# A minibinder on the strand edge and helical flank of UPF0102 protein COU91_01690

The surface in question runs along a strand at the C-terminal end of UPF0102 protein COU91_01690, from unclassified Candidatus Saccharibacteria, and onto a neighbouring loop and helix. A 72-residue minibinder pairs its first strand with that edge and lays its helix alongside.

Target: MKTTARGNQAETAVAQQLAHEGYEIIAQNWKTSRCEIDVVARKRGIVYFVEVKYRGSMAQGTGLDYITPSKLRRLHFSARVWNQHHGWEGDWRILAAAVTTDGQDYIVQEIIELE

Starting binder: RRRPRVFRYRLRIHRPGRPARRFRVRAVVGEGVVRVEVEEGANRGVFVFPPNNNNEDDVIYYVFRAIFLLLR

The two are predicted to dock like this:
Amino acid sequence: MKTTARGNQAETAVAQQLAHEGYEIIAQNWKTSRCEIDVVARKRGIVYFVEVKYRGSMAQGTGLDYITPSKLRRLHFSARVWNQHHGWEGDWRILAAAVTTDGQDYIVQEIIELE
Amino acid sequence: RRRPRVFRYRLRIHRPGRPARRFRVRAVVGEGVVRVEVEEGANRGVFVFPPNNNNEDDVIYYVFRAIFLLLR
Repeated sequence: MKTTARGNQAETAVAQQLAHEGYEIIAQNWKTSRCEIDVVARKRGIVYFVEVKYRGSMAQGTGLDYITPSKLRRLHFSARVWNQHHGWEGDWRILAAAVTTDGQDYIVQEIIELE
Repeated sequence: RRRPRVFRYRLRIHRPGRPARRFRVRAVVGEGVVRVEVEEGANRGVFVFPPNNNNEDDVIYYVFRAIFLLLR
């Protein structure tokens, strides 16, 4: 889901879940003139670039259909820019996180790591 | 014309509070189809999908479809 204002609550839910799982949260909503990353996190010497996707219904069929090739390409480009800006020469990976709602809270449904 | 392209992926998927599941995927694009082999430990599936015009960019879509079908 995309709006003029990003889904900050969905991104925060993902950041909180990752922190609970032992990730250090480095940045949320990192932007330059050419790229944008929803969450940047680090765990055990690996930087993770996270795409957050809000799903409007828990009854959606597959949780895996929310990640498109074009979004993956853009996230890879943004990750390389981030690495350059921050001098990161270590390992890095892509995470995708699906977020839904139970009517009151934003809930992280699935986390997919591309190794 | 008979140059299939092979793509390999490793994915780790978890739902919070649940154990992670790990997948190895081999996708072969050619001969008018996309053939996707998915492995989760000893659990294996082979799924064949129609061709598409945006080959490399759409392979990951079929990877996710294959994982979904295997997990069904």

All structures here are computer models, and their effects on binding are predicted, not measured. Each variant puts several substitutions into the incumbent, the best binder so far, so individual effects are hard to separate.

## The paired strand and the helix beside it

The first variant combines H14F and R65K. Binder His14 hydrogen-bonds to target Glu21 and pairs backbones with target Ile111, while binder Arg65 has no stable partner. What the pair produces is much weaker predicted binding. Phe14 keeps the pairing and packing but cannot make the side-chain hydrogen bond, and Lys65 finds no partner. The lost bond may matter here, but neither substitution is tested alone.

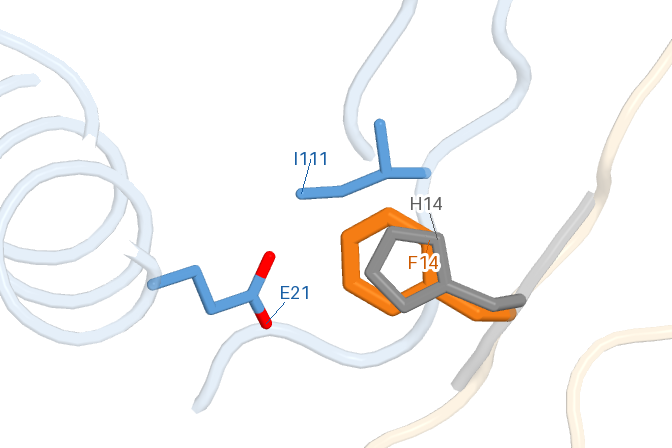
H14F beside target Glu21 and Ile111, with the old side chain gray, the new one orange and target residues blue. Throughout, dashed lines are the polar contacts of just the one model drawn; the discussion ignores those that don't recur across predictions.

Next come P16D and F64V. Binder Pro16 rests on target Gln17 and Val108, and binder Phe64 on target Leu64 and Ile67. The modelled complex is far less tight than the incumbent's. No reliable pose emerges, so any reason is a guess: valine may underfill a hydrophobic patch, or aspartate may loosen the loop.

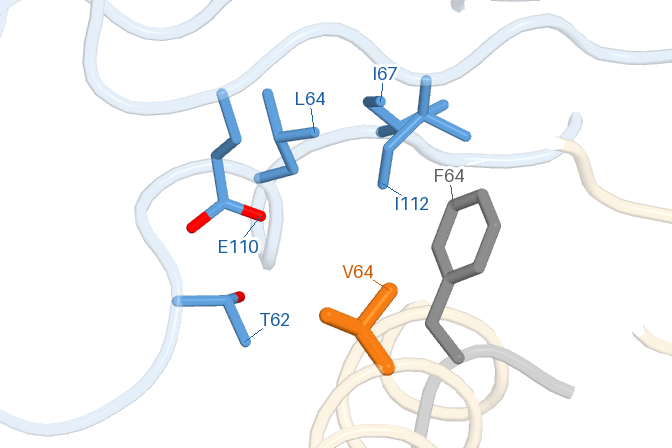
F64V with target Thr62, Leu64, Ile67, Glu110 and Ile112.

L11P and F68L replace a binder leucine lying against target Leu114 and a phenylalanine against target Gly61 and Thr62. The prediction classes this variant as affinity-lowering. Pro11 still reaches Leu114 and Leu68 moves to target Leu64 and Asp65, but binder Arg10 loses its backbone hydrogen bond to target Glu115. Proline plausibly distorts the strand.

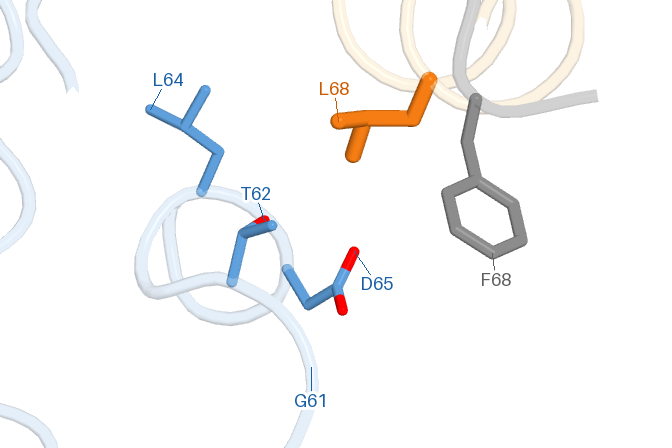
F68L with target Gly61, Thr62, Leu64 and Asp65.

I13T and D58N alter binder Ile13, which packs against target Leu64 and Ile112, and binder Asp58, which only grazes target Pro69. Predicted affinity goes down sharply. The model cannot place this binder with confidence, though a hydroxyl among hydrophobic neighbours is a reasonable suspect.

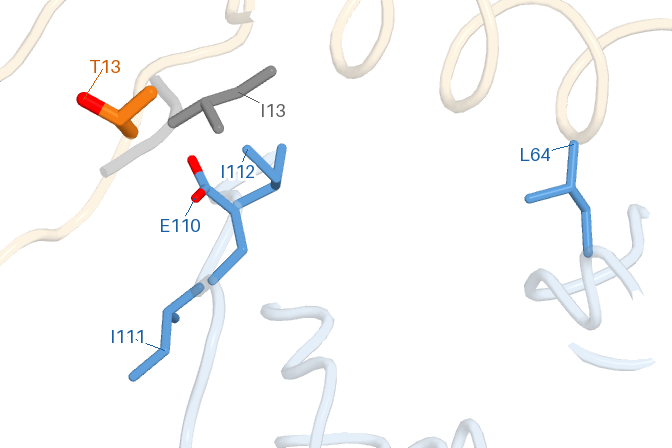
I13T with target Leu64, Glu110, Ile111 and Ile112.

## The start of the helix and target Arg73

R15N and D57N neutralize two binder residues that form salt bridges, Arg15 with target Glu110 and Asp57 with target Arg73. Computed binding is much worse. Asn15 hydrogen-bonds to the backbone of target Gln109, and Asn57 holds on to nothing. Giving up both ion pairs for so little probably explains the drop.

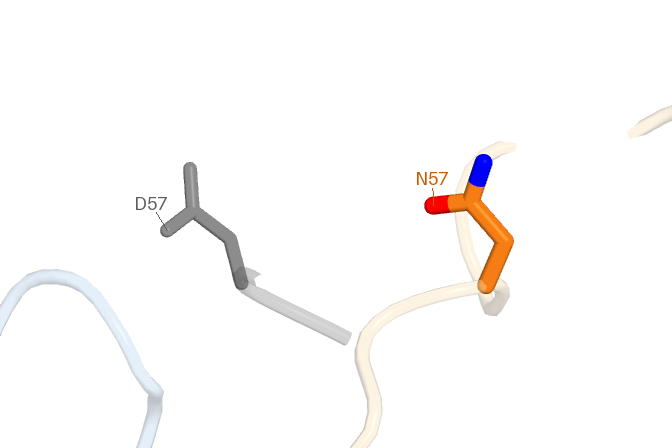
D57N, with the old binder laid onto the new pose and no target residue near enough to draw.

H14F returns, now with N55D and D57F. Binder His14 has its bond to target Glu21, Asn55 has no lasting contact, and Asp57 sits against target Pro69 and Arg73. The result is tighter predicted binding, and this variant becomes the incumbent.

Phe57 spreads over target Pro69, Leu72, Arg73 and His76, while Asp55 takes over the salt bridge to Arg73. The likely advantage is that the binder buries more surface while keeping an ion pair. Phe14 again lacks the Glu21 bond, so that loss is tolerable in this setting.

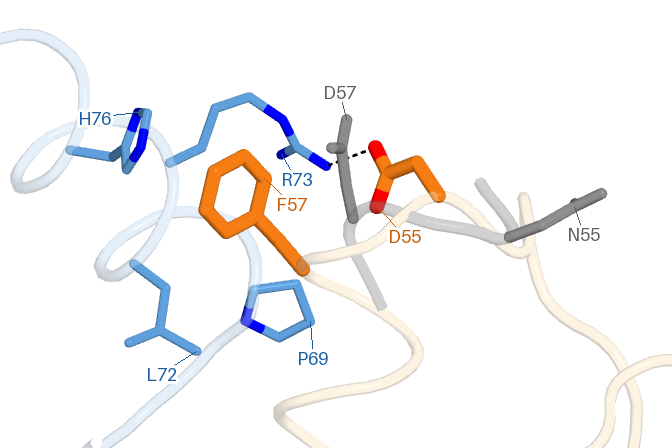
D57F and N55D with target Pro69, Leu72, Arg73 and His76, the old binder laid onto the new pose.

## Along the strand edge and across the helix

R10L and R65G remove two binder arginines: Arg10 pairs backbones with target Glu115, and Arg65 now touches target Leu64. The complex is predicted to be less tight than the incumbent's. Leu10 keeps both pairing and packing, while Gly65 loses its contact. Less positive charge near Glu115, or a glycine destabilizing the helix, could be responsible.

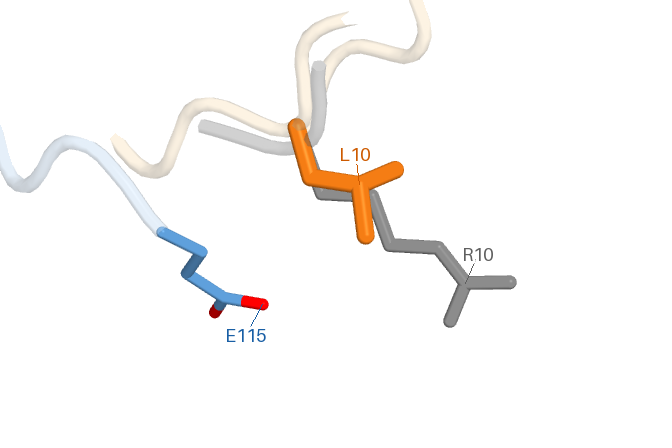
R10L beside target Glu115.

Y9K and R12Y change binder Tyr9, which lies on target Leu114, and Arg12, which bonds to target Tyr23 and Glu113. This variant is computed to be strongly affinity-lowering. Its pose is too uncertain to read, but it trades away both an aromatic contact and a salt bridge.

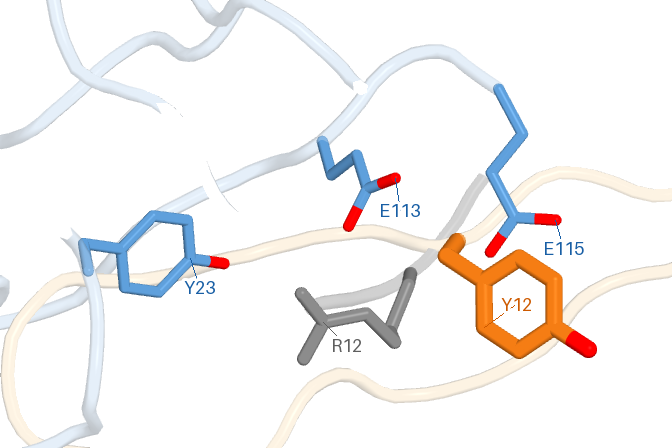
R12Y laid onto the earlier design's pose, with target Tyr23, Glu113 and Glu115.

F14Y, R22G and D58N follow. Binder Phe14 packs on target Glu21 and Ile111, Arg22 forms a salt bridge with target Glu115, and Asp58 brushes target Pro69 and Arg73. Predicted affinity holds about steady, and the incumbent stays. Tyr14 gains a hydrogen bond to Glu21 and Asn58 settles on Pro69, but the salt bridges from binder positions 22 and 15 disappear. Gains and losses may cancel.

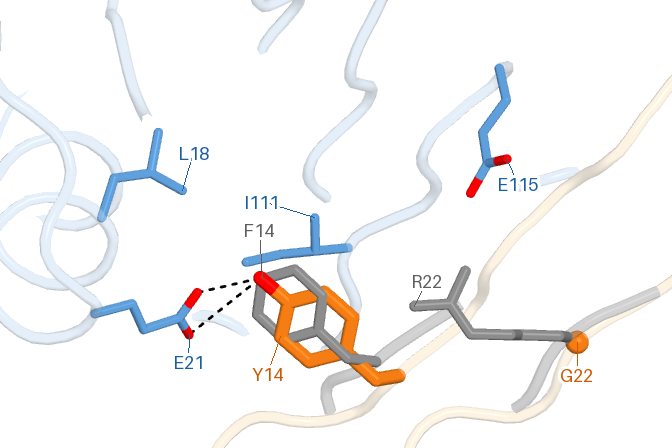
F14Y and R22G with target Leu18, Glu21, Ile111 and Glu115.

Y9N, L11F and F57W replace both binder strand residues touching target Leu114, plus the ring on the target helix. Modelled binding is far worse. Asn9 makes no stable contact, Phe11 keeps Leu114, and Trp57 reaches target Ile94 but leaves Pro69. Binder Ile60 also loses target Leu72, suggesting that the larger rings may disturb nearby packing.

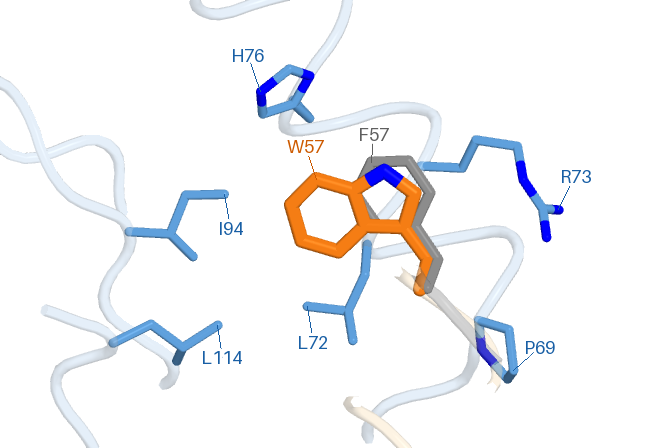
F57W with target Pro69, Leu72, Arg73, His76, Ile94 and Leu114.

L11W and R65W enlarge binder Leu11, on target Leu114, and binder Arg65, on target Leu64. What they produce is much weaker computed binding. Both tryptophans keep those partners and Trp11 adds target Ile112, yet binder Tyr9 leaves Leu114 and the backbone bond from binder Arg10 to target Glu115 goes. Extra bulk probably pries the strand away.

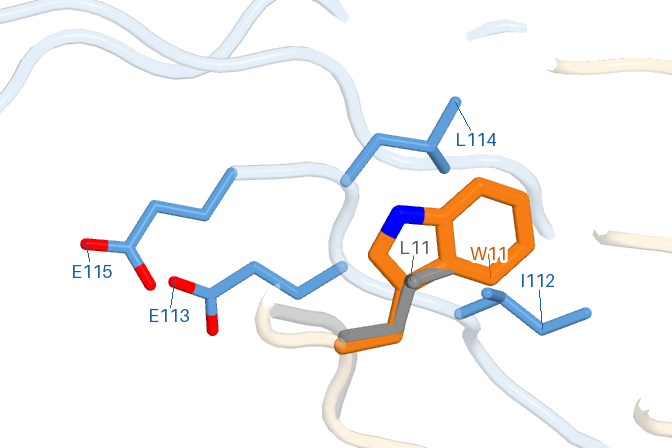
L11W with target Ile112, Glu113, Leu114 and Glu115.

I13V and D58E shorten binder Ile13, against target Ile112, and lengthen the acid that skims target Pro69 and Arg73. The predicted complex is tighter than the incumbent's, and both substitutions carry forward. Val13 retains Ile112, Glu58 packs on Pro69, and binder Tyr61 gains target Thr68. The helix may seat more snugly, while valine, unlike the threonine tried earlier, keeps position 13 nonpolar.

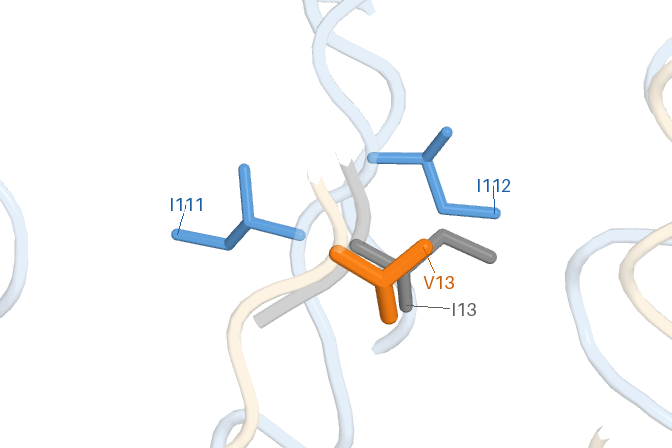
I13V beside target Ile111 and Ile112.

## The acidic residues of the target strand

R12K and Y61F are conservative swaps. Binder Arg12 bonds to target Tyr23 and Glu113, and Tyr61 covers target Ile67, Thr68 and Pro69. The variant is predicted to be roughly affinity-preserving and is not adopted. Phe61 covers the same residues, so the hydroxyl looks dispensable. Lys12 keeps only the backbone pairing, suggesting that the arginine's side-chain bonds are not essential.

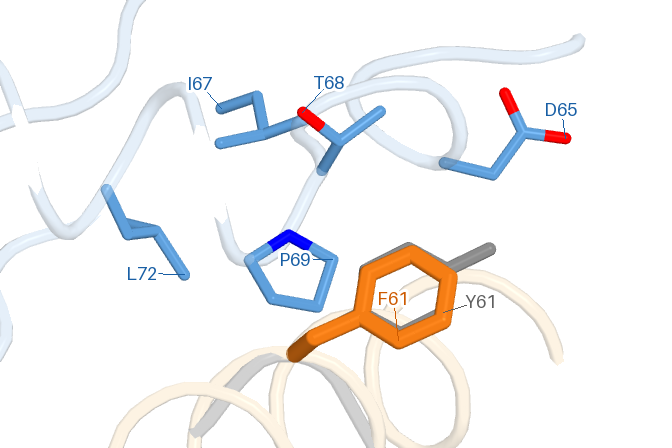
Y61F with target Asp65, Ile67, Thr68, Pro69 and Leu72.

F14R and R15N change binder Phe14, now against target Gln17 and Glu21, and Arg15, against target Glu110. Expected affinity goes down. Arg14 forms a salt bridge with Glu21 and Asn15 again finds the backbone of target Gln109, but binder Arg12 ends up near target Arg93. That repulsion and the lost ring packing may outweigh the new bonds.

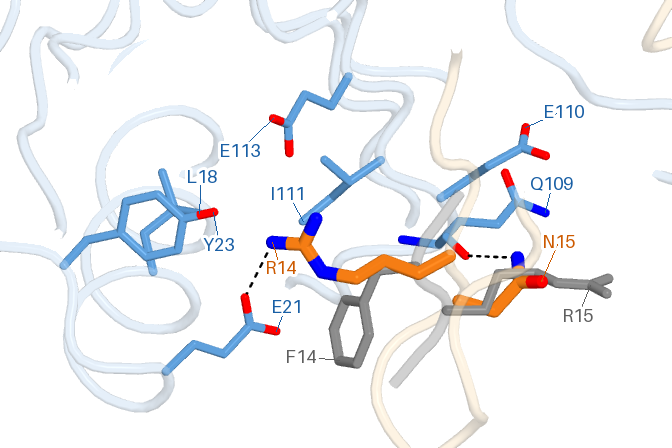
F14R and R15N with target Leu18, Glu21, Tyr23, Gln109, Glu110, Ile111 and Glu113.

R10L and R15N are then combined, removing the binder arginines beside target Glu115 and Glu110. Predicted binding is much worse. Leu10 preserves the old contacts and Asn15 switches to the backbone of target Gln109, so the contacts hardly explain so large a drop. Lost positive charge along an acidic strand is a plausible cause.

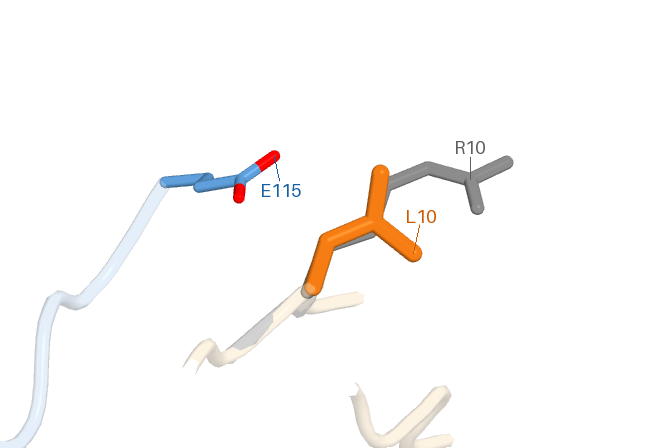
R10L next to target Glu115.

## The helix face and the target loop

R15P and F57Y replace binder Arg15, on target Glu110, and Phe57, on target Leu72, Arg73 and His76. Together they produce weaker modelled binding. Pro15 has no stable partner, Tyr57 touches only target Pro69, and the pose shifts: binder Arg8 replaces Arg10 in pairing with target Glu115. The strand appears to slip out of register, and either substitution could be the trigger.

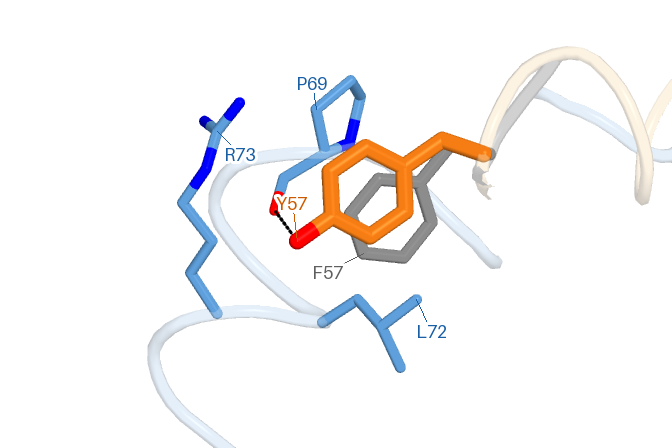
F57Y with target Pro69, Leu72 and Arg73, the old binder laid onto the new pose.

V13Q, F57L and I60Q alter binder Val13, on target Ile112; Phe57, on the target helix; and Ile60, on target Leu72 and Leu114. The computed complex is far less tight than the incumbent's. Gln13 hydrogen-bonds to target Glu110 and Gln60 to target His76, but neither Leu57 nor Gln60 reaches Leu72. The polar bonds seem poor compensation for lost hydrophobic packing.

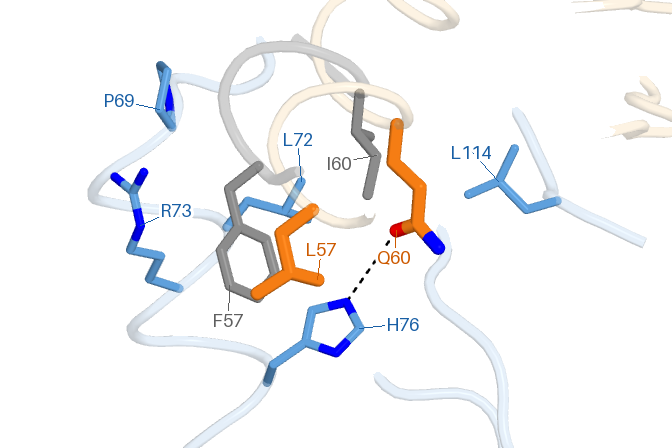
F57L and I60Q with target Pro69, Leu72, Arg73, His76 and Leu114.

G45D and F68R change binder Gly45, which has no steady contact, and Phe68, by now only grazing target Thr62. The prediction marks this variant as affinity-enhancing, and it takes over as the incumbent. Arg68 packs on target Tyr66 and forms a salt bridge with target Glu110, despite lying near the like charge of target Arg55. Those contacts are the likelier source of the gain, although Asp45, still without a partner, could act indirectly.

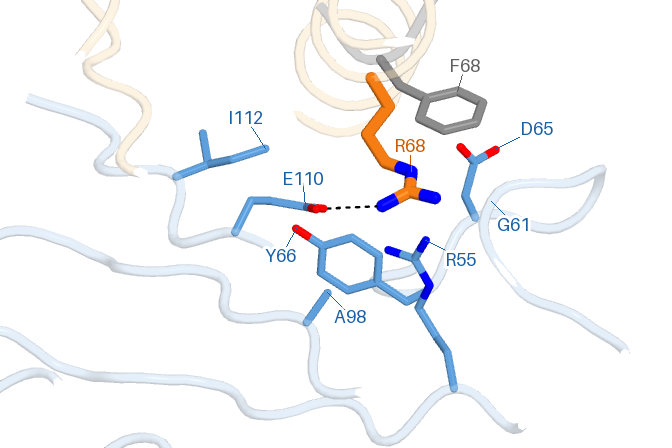
F68R with target Arg55, Gly61, Asp65, Tyr66, Ala98, Glu110 and Ile112.

F57Q and F64W replace binder Phe57, on target Leu72, Arg73 and His76, and Phe64, nestled among target Ile67, Leu72, Ala96 and Ile112. Predicted affinity falls steeply. Gln57 loses His76 and Trp64 loses Ile112. Glutamine probably covers the helix less well, and tryptophan may fit the hydrophobic patch poorly.

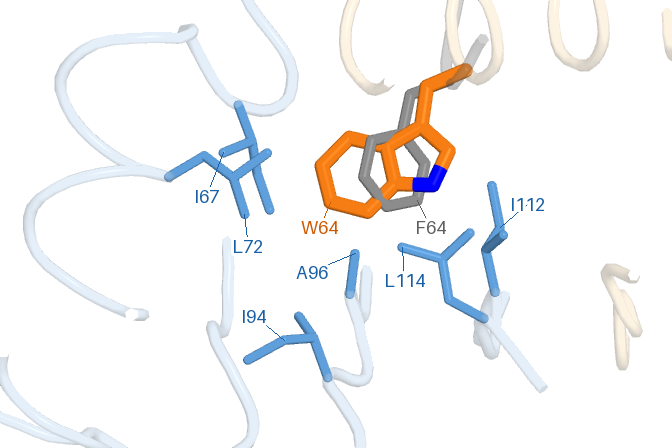
F64W with target Ile67, Leu72, Ile94, Ala96, Ile112 and Leu114.

## What this target wants from a binder

The best design carries I13V, H14F, G45D, N55D, D57F, D58E and F68R. Its modelled interface is confident, and its predicted binding is far better than the starting binder's.

Final binder: RRRPRVFRYRLRVFRPGRPARRFRVRAVVGEGVVRVEVEEGANRDVFVFPPNNNDEFEVIYYVFRAIRLLLR

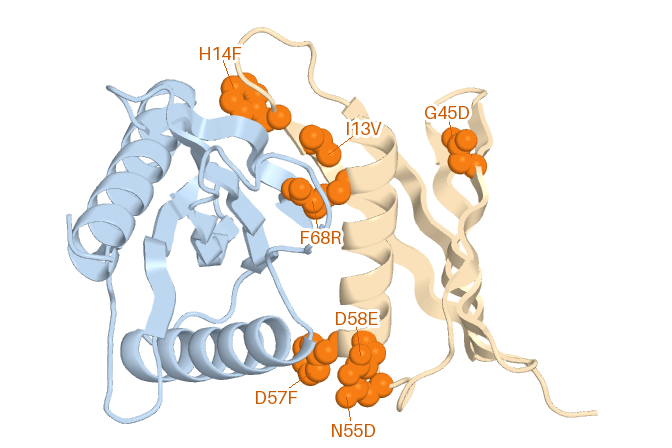
The whole final complex, target pale blue and binder pale orange, with side chains that differ from the start as orange spheres.

The predictions favor an intact strand pairing, with binder positions 10, 12 and 14 bonded to the backbone of target Glu115, Glu113 and Ile111. Between them, modest hydrophobic side chains, Leu11 and Val13, cover target Ile112 and Leu114, helped by binder Tyr9. An aromatic ring suits position 14. Positive charge complements this acidic edge, with arginine favored at binder positions 10, 15 and 68, and lysine apparently tolerated at 12.

On the binder helix, the models prefer Phe57, Ile60 and Phe64 around target Leu72, with an aromatic at 61 over the target loop. Binder Asp55 supplies the acid for target Arg73, and Glu58 rests on target Pro69.

Since no substitution is tested alone, the warnings are tentative. The predictions disfavor proline or bulky rings at binder position 11, polar residues at 13 or 60, removing the charge at 10 or 15, and replacing either Phe57 or Phe64, even with a larger ring.